How does a small helical protein hold on to a surface that mixes greasy side chains with charges and exposed backbone? It has to cover the nonpolar parts without leaving polar groups stranded away from water. That was the problem posed by this site, formed from strands, helices and loops of an IclR-ED domain-containing protein from Micrococcaceae.

Target sequence: MEQLTANTNETSAISVWNGAEAIVVEQVASPHQVKHTAWIGTRYNKFESSSVRVFLAELPPALAADLVDSGRILRAKDDGLPEDIATHLKEVAHQAYAVNDGLSAEEEFGVSAPVRDYRGKAVGCITVSAPRSRVQKEGVKDSLVQAAQQAASEISIRLGWSASLPG

The 75-residue starting minibinder: SILYRLSPRVLARLFEPLQELTAVADPESGERFLQRLRARFQEIEAEAGSADEIDARADAVLDELEAEVERWRRQ

In silico complex, binder last:
Amino acid sequence: MEQLTANTNETSAISVWNGAEAIVVEQVASPHQVKHTAWIGTRYNKFESSSVRVFLAELPPALAADLVDSGRILRAKDDGLPEDIATHLKEVAHQAYAVNDGLSAEEEFGVSAPVRDYRGKAVGCITVSAPRSRVQKEGVKDSLVQAAQQAASEISIRLGWSASLPG
Amino acid sequence: SILYRLSPRVLARLFEPLQELTAVADPESGERFLQRLRARFQEIEAEAGSADEIDARADAVLDELEAEVERWRRQ
């Protein structure tokens, strides 16, 4: 079974980017009674959001910086992320995921990975969300990162994306 | 999720119109439309017995999505 929620028992979501916000367009809730839930239509415009950083990392660096500098993307000075946005987003682009480990809410953990089409363009992202109490055991956060990347890669391959660089 | 049951062709039709809808529709109207789309896909997932039926019904839902995007663009 390759369904992200079935593999992790945590809430999964798919988001798209409208130019300034990440918007949830599909979600599958965790079977746990205590769970993170992202409603369809929920909009994220904060830099600490893992989905927002995945999409920002896909933009030209000057555009991403302008979205933050203009206040279209909100960034609190004490959000625990590096002040150097360009370097951080370069790391996000390279590793192909971003994590929000209690930065928005102390009890919430989220990881996002890009969904790419045949052009290599990020047309969406996959997010796994869980309460931080369930991810404290050694290796669990890493397993959720890997699960989000796997799910994103599987959808991307079905959209015609090639992970290898044959040419 | 229905996403893993859609053919690659139908799945590829999905993402760009969703991005466009979220860019052109006002937030409340866009949210309501997305919830209706999800309900339609949930019905397909629950009712359809074959991959061909899933694709055909999903194509019809995507036609509605593309029409909704075009409706907002005309405004």

Every structure here, and every gain, loss or tie, came from computation rather than measurement. At each step, a script made substitutions in the binder, and the result was compared with the reference, the best design so far.

## Step 1: L6Y + E16D + L34F

The calculation strongly disfavored L6Y + E16D + L34F. In the reference, the backbone of binder L6 hydrogen-bonded to target R158, binder E16 formed a salt bridge with target R119, and binder L34 lay against target V25 and I40. The variant could not be placed reliably, so its contacts could not identify a culprit.

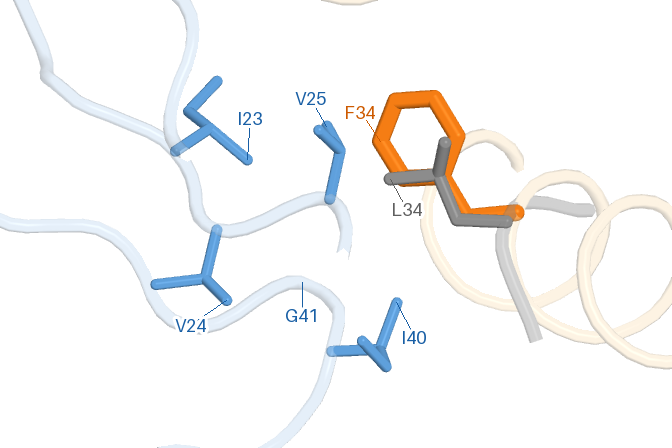
L34F near target V25 and I40, with the old side chain gray, the new one orange and target residues blue. In every panel, a dashed line is a polar contact in that particular model; the text counts only contacts that most of the models share.

## Step 2: A12L

A12L left predicted affinity essentially unchanged. On the binder's first helix, alanine had only grazed target L159, while leucine reached both L159 and Y118. The extra nonpolar contact brought no evident benefit, and alanine stayed.

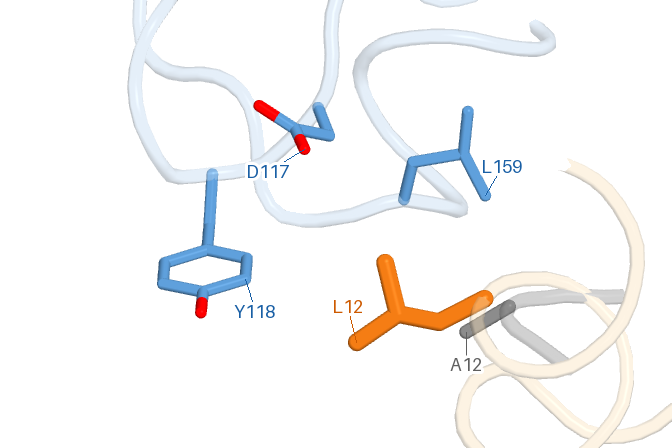
A12L beside target Y118 and L159.

## Step 3: S1M + L18G + R38Y

For S1M + L18G + R38Y, the predicted effect was strongly negative. Binder S1 had hardly engaged the target, but L18 had covered target V25, and R38 had paired with target E26. Glycine removed a nonpolar side chain and tends to weaken helices, while tyrosine removed a charge. Either might have mattered, but no trustworthy pose emerged.

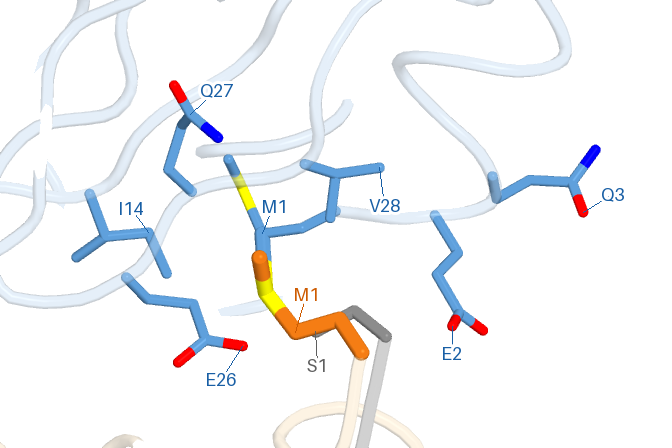
S1M near target E2, E26 and V28.

## Step 4: L34F

L34F alone was predicted to bind far more weakly. Leucine on the binder's second helix had fitted against target V25 and I40; with phenylalanine, the placement again became uncertain. Perhaps the rigid ring did not fit there. This substitution was sufficient to explain step 1, leaving L6Y and E16D unjudged.

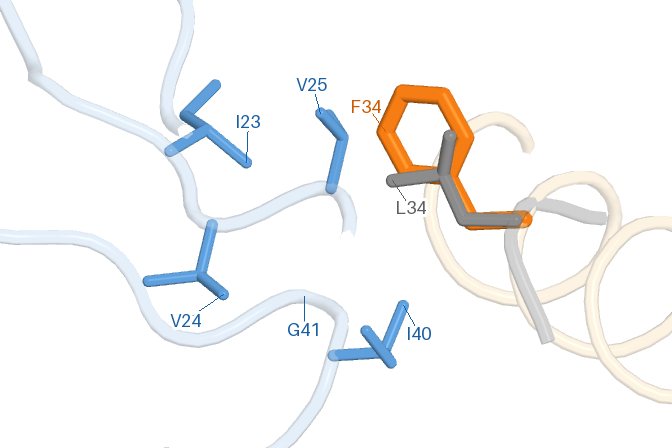
L34F among target I23, V25 and I40.

## Step 5: T22Q

The predicted effect of T22Q was neutral. Glutamine preserved threonine's contact with target I23 and backbone hydrogen bond to target N18, and added a hydrogen bond to target R43. The cost of ordering a longer side chain may have offset that gain. Threonine was retained.

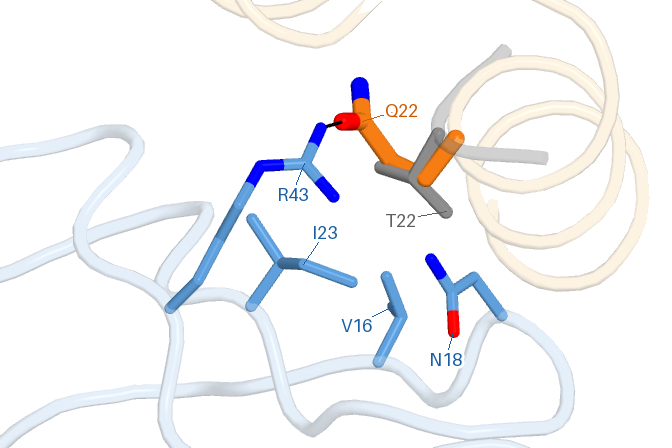
T22Q with target N18, I23 and R43.

## Step 6: Q19E

With Q19E, predicted affinity was lower. Binder Q19 had nestled against target V16 and V123 and hydrogen-bonded to the V123 backbone. Glutamate merely brushed target V16, W17 and K121. Despite its similar shape, it probably suffered from lacking a side-chain hydrogen-bond donor and bringing charge to a nonpolar patch.

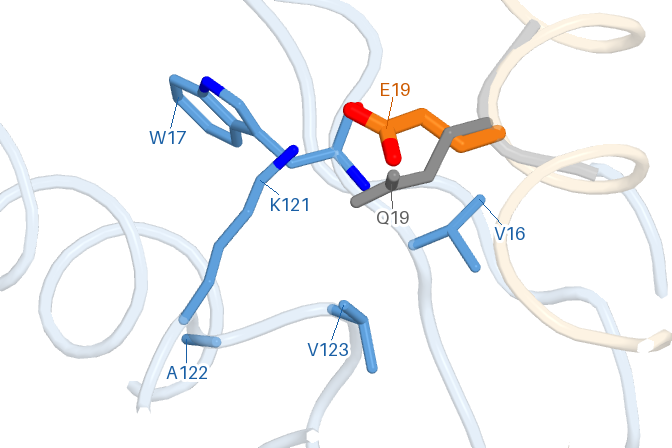
Q19E near target V16, W17, K121 and V123.

## Step 7: E31L

The calculation was indifferent to E31L. On the second helix, glutamate had rested against target G41, and leucine leaned on target I40 instead. Trading one contact for another was not enough to replace the reference.

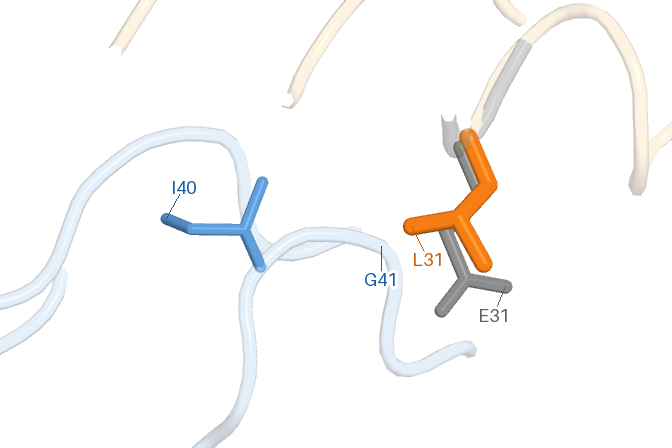
E31L beside target I40 and G41.

## Step 8: P8A

P8A made no appreciable difference to predicted binding and was set aside. Near the start of the first helix, proline and alanine both made only glancing contact with target R158, so little was apparently at stake.

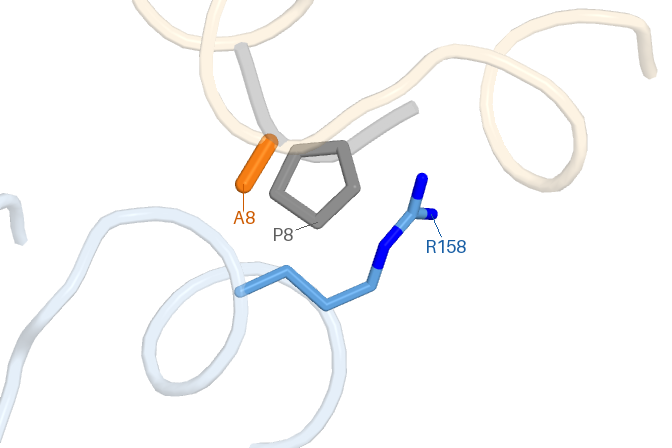
P8A next to target R158.

## Step 9: L18W

L18W was favored by the calculation. Where leucine had covered target V25, tryptophan spread across V16, V25 and E26, and nearby binder F15 gained contact with target V115. The broad indole ring probably buried more of the nonpolar face of these strands. This design became the reference.

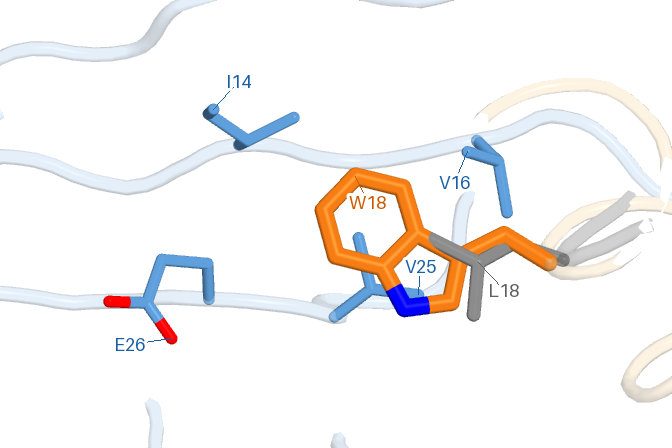
L18W over target I14, V16, V25 and E26.

## Step 10: E31A

E31A was predicted to bind more tightly, and it too was carried forward. Alanine only skimmed target I40 and G41, yet other binder residues gained: T22 formed a backbone hydrogen bond to target R43, Q35 bonded to the backbone of target I40, and R38 settled against target E26. A smaller side chain may have let the helices seat better. Leucine's tie in step 7, though on an earlier reference, suggested that removing the charge was not enough.

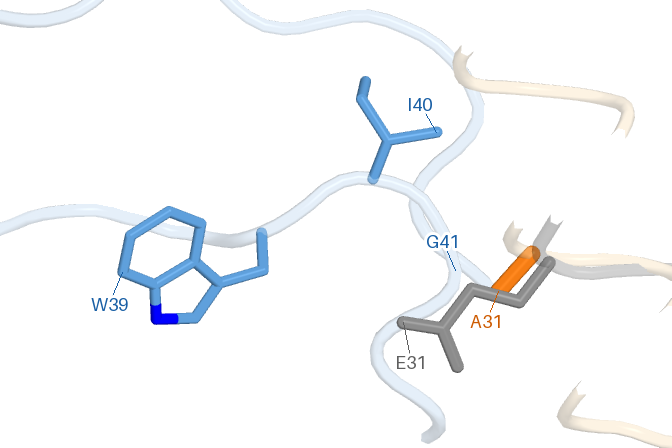
E31A facing target I40 and G41.

## Step 11: A12Y + A23L + P27E

The predicted effect of A12Y + A23L + P27E was negative. Tyrosine reached target Y118 and L159, leucine made fuller contact with target N18, and glutamate lay against target R43, as proline had. Meanwhile, binder F15 lost target V115. New peripheral contacts may have disturbed the central packing, but no single substitution could be blamed.

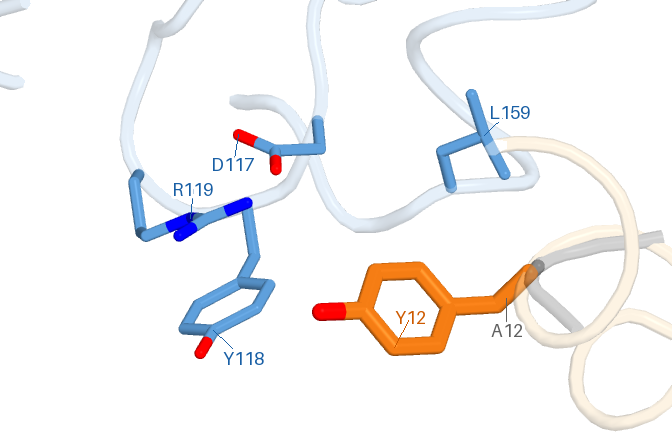
A12Y near target Y118, R119 and L159.

## Step 12: S1H + P27W + Q35W

Predicted affinity was much lower for S1H + P27W + Q35W. Histidine added contacts with target M1, E2, E26 and V28, while the tryptophans preserved the existing contacts with target R43 and I40. However, binder Q19 lost its packing against target V16, and binder T22 its bond to target R43. The added bulk may have hindered seating, although the contacts hardly explained so large a drop.

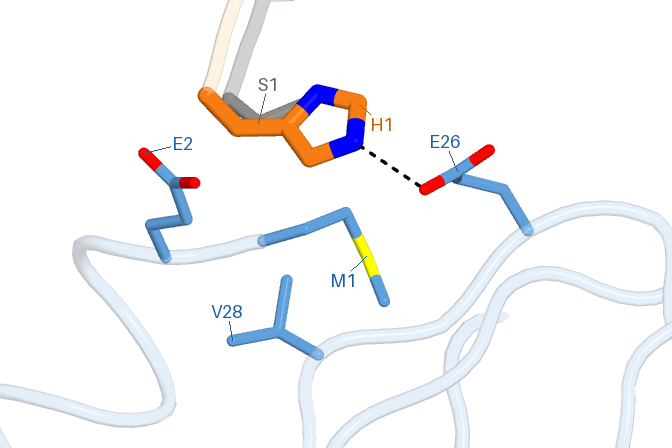
S1H among target M1, E2, E26 and V28.

## Step 13: L3V + A23R + R38S

Together, L3V + A23R + R38S had a positive predicted effect. In the binder's opening loop, valine kept leucine's contact with target I14 and backbone bond to target R158, and added target I155. Arginine at 23, like alanine, scarcely met target N18. Serine at 38 replaced the salt bridge to target E26 with a hydrogen bond and gave up contacts with target Q27 and I40.

Binder F15 and W18 now both reached target I14, and binder A31 closed onto target G41. Shorter side chains may have allowed a snugger fit, but the credit belonged to the set. All three entered the reference.

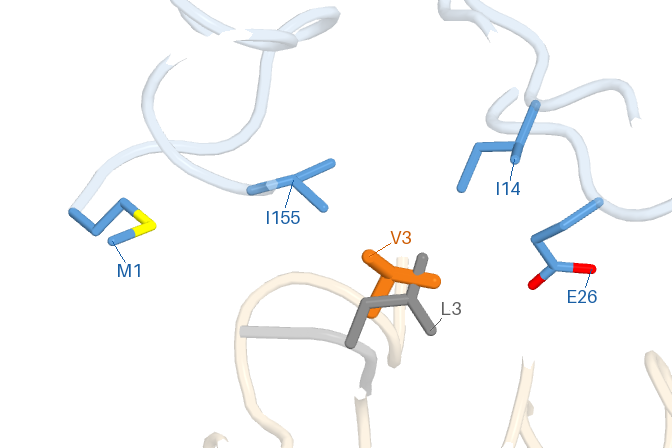
L3V near target I14 and I155.

## Step 14: Y4S

Y4S was predicted to bind about as well as the reference and was not adopted. Tyrosine had touched target Q3 and I155, whereas serine just grazed target R158. The ring appeared dispensable, possibly because binder V3 and F15 had also been covering I155.

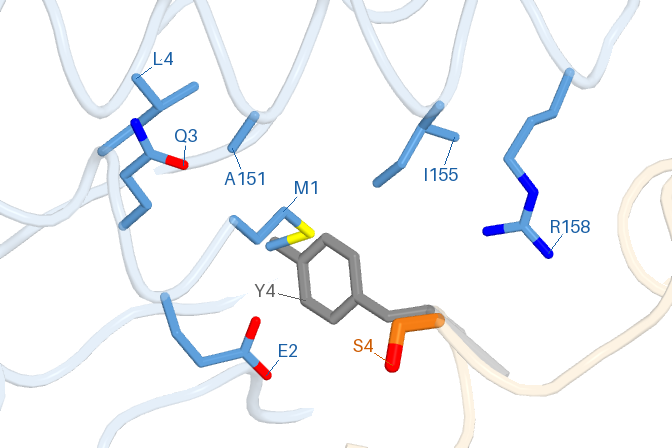
Y4S near target Q3, I155 and R158.

## Step 15: P8E + L34Y + S38R

P8E + L34Y + S38R was heavily disfavored by the calculation. Glutamate moved against target R158, tyrosine added target I40 to leucine's contact with V25, and arginine restored the salt bridge with target E26. Yet binder A31 lost its close fit to target G41. Given step 4, the ring at 34 was the natural suspect, though it was not isolated here.

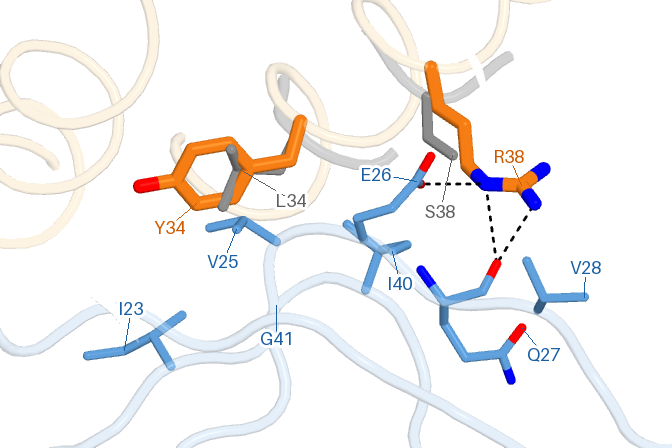
L34Y and S38R with target V25, E26 and I40.

## Step 16: P27I

With P27I, predicted affinity held roughly steady. Isoleucine rested against target R43 just as proline had, and the loss of binder Y4's contact with target I155 carried no evident cost. Proline remained.

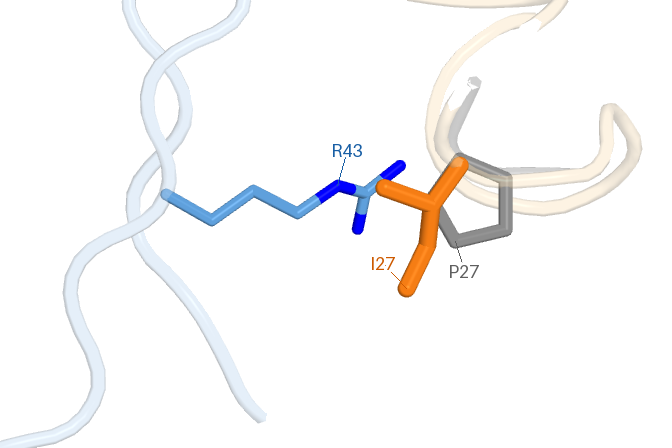
P27I against target R43.

## Step 17: Q35E

Q35E was predicted to bind much more weakly. Glutamine had lain against target I40 and hydrogen-bonded to its backbone. Glutamate instead formed a salt bridge with target R43, the binder shifted, and its A31 drew away from target G41. The new ion pair apparently could not compensate for the arrangement it displaced.

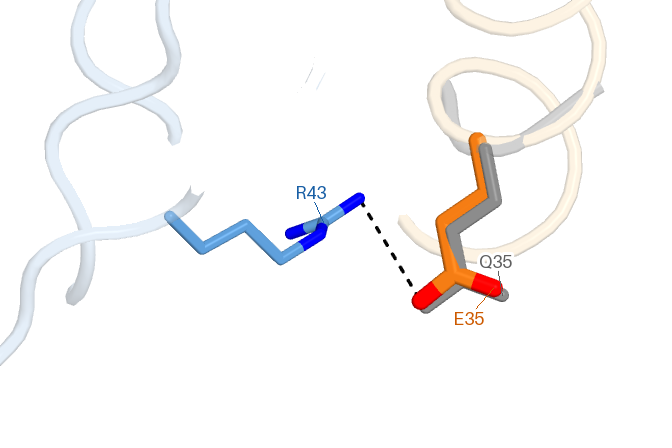
Q35E with target R43, the old binder laid onto the new pose.

## What the target asked of a binder

The best design was the reference from step 13. It carried L3V + L18W + A23R + E31A + R38S and was predicted to bind far more tightly than the start, with a confidently modelled interface.

Final sequence: SIVYRLSPRVLARLFEPWQELTRVADPESGARFLQRLSARFQEIEAEAGSADEIDARADAVLDELEAEVERWRRQ

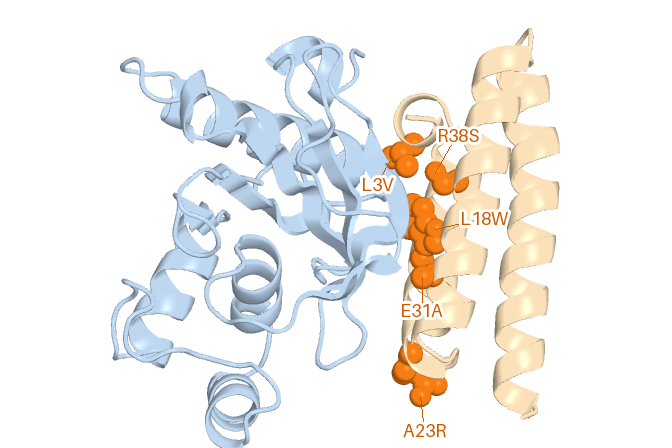
The final complex, with the target pale blue, the binder pale orange and side chains that differ from the start as orange spheres.

The predictions favored a broad nonpolar center, with tryptophan at binder 18 spanning target I14, V16 and V25. Beside it, binder F15 covered target I14, V115, V123, I155 and L159, and binder L11 met target R158 and L159, although neither binder residue was varied. The opening loop held target R158 through the backbone at positions 3 and 6.

Around that center, the calculations preferred modest side chains: alanine at binder 31 facing target G41, leucine at 34 against target V25 and, as part of a set, valine at 3 and serine at 38. They favored neutral glutamine at 19 and 35, bonded in the final model to the backbone of target W17 and I40, respectively.

The predictions argued against glutamate in place of either glutamine and against an aromatic ring at 34. Single substitutions at binder 4, 8, 12, 22 and 27 changed little, and an added contact or salt bridge was no guarantee of higher predicted affinity.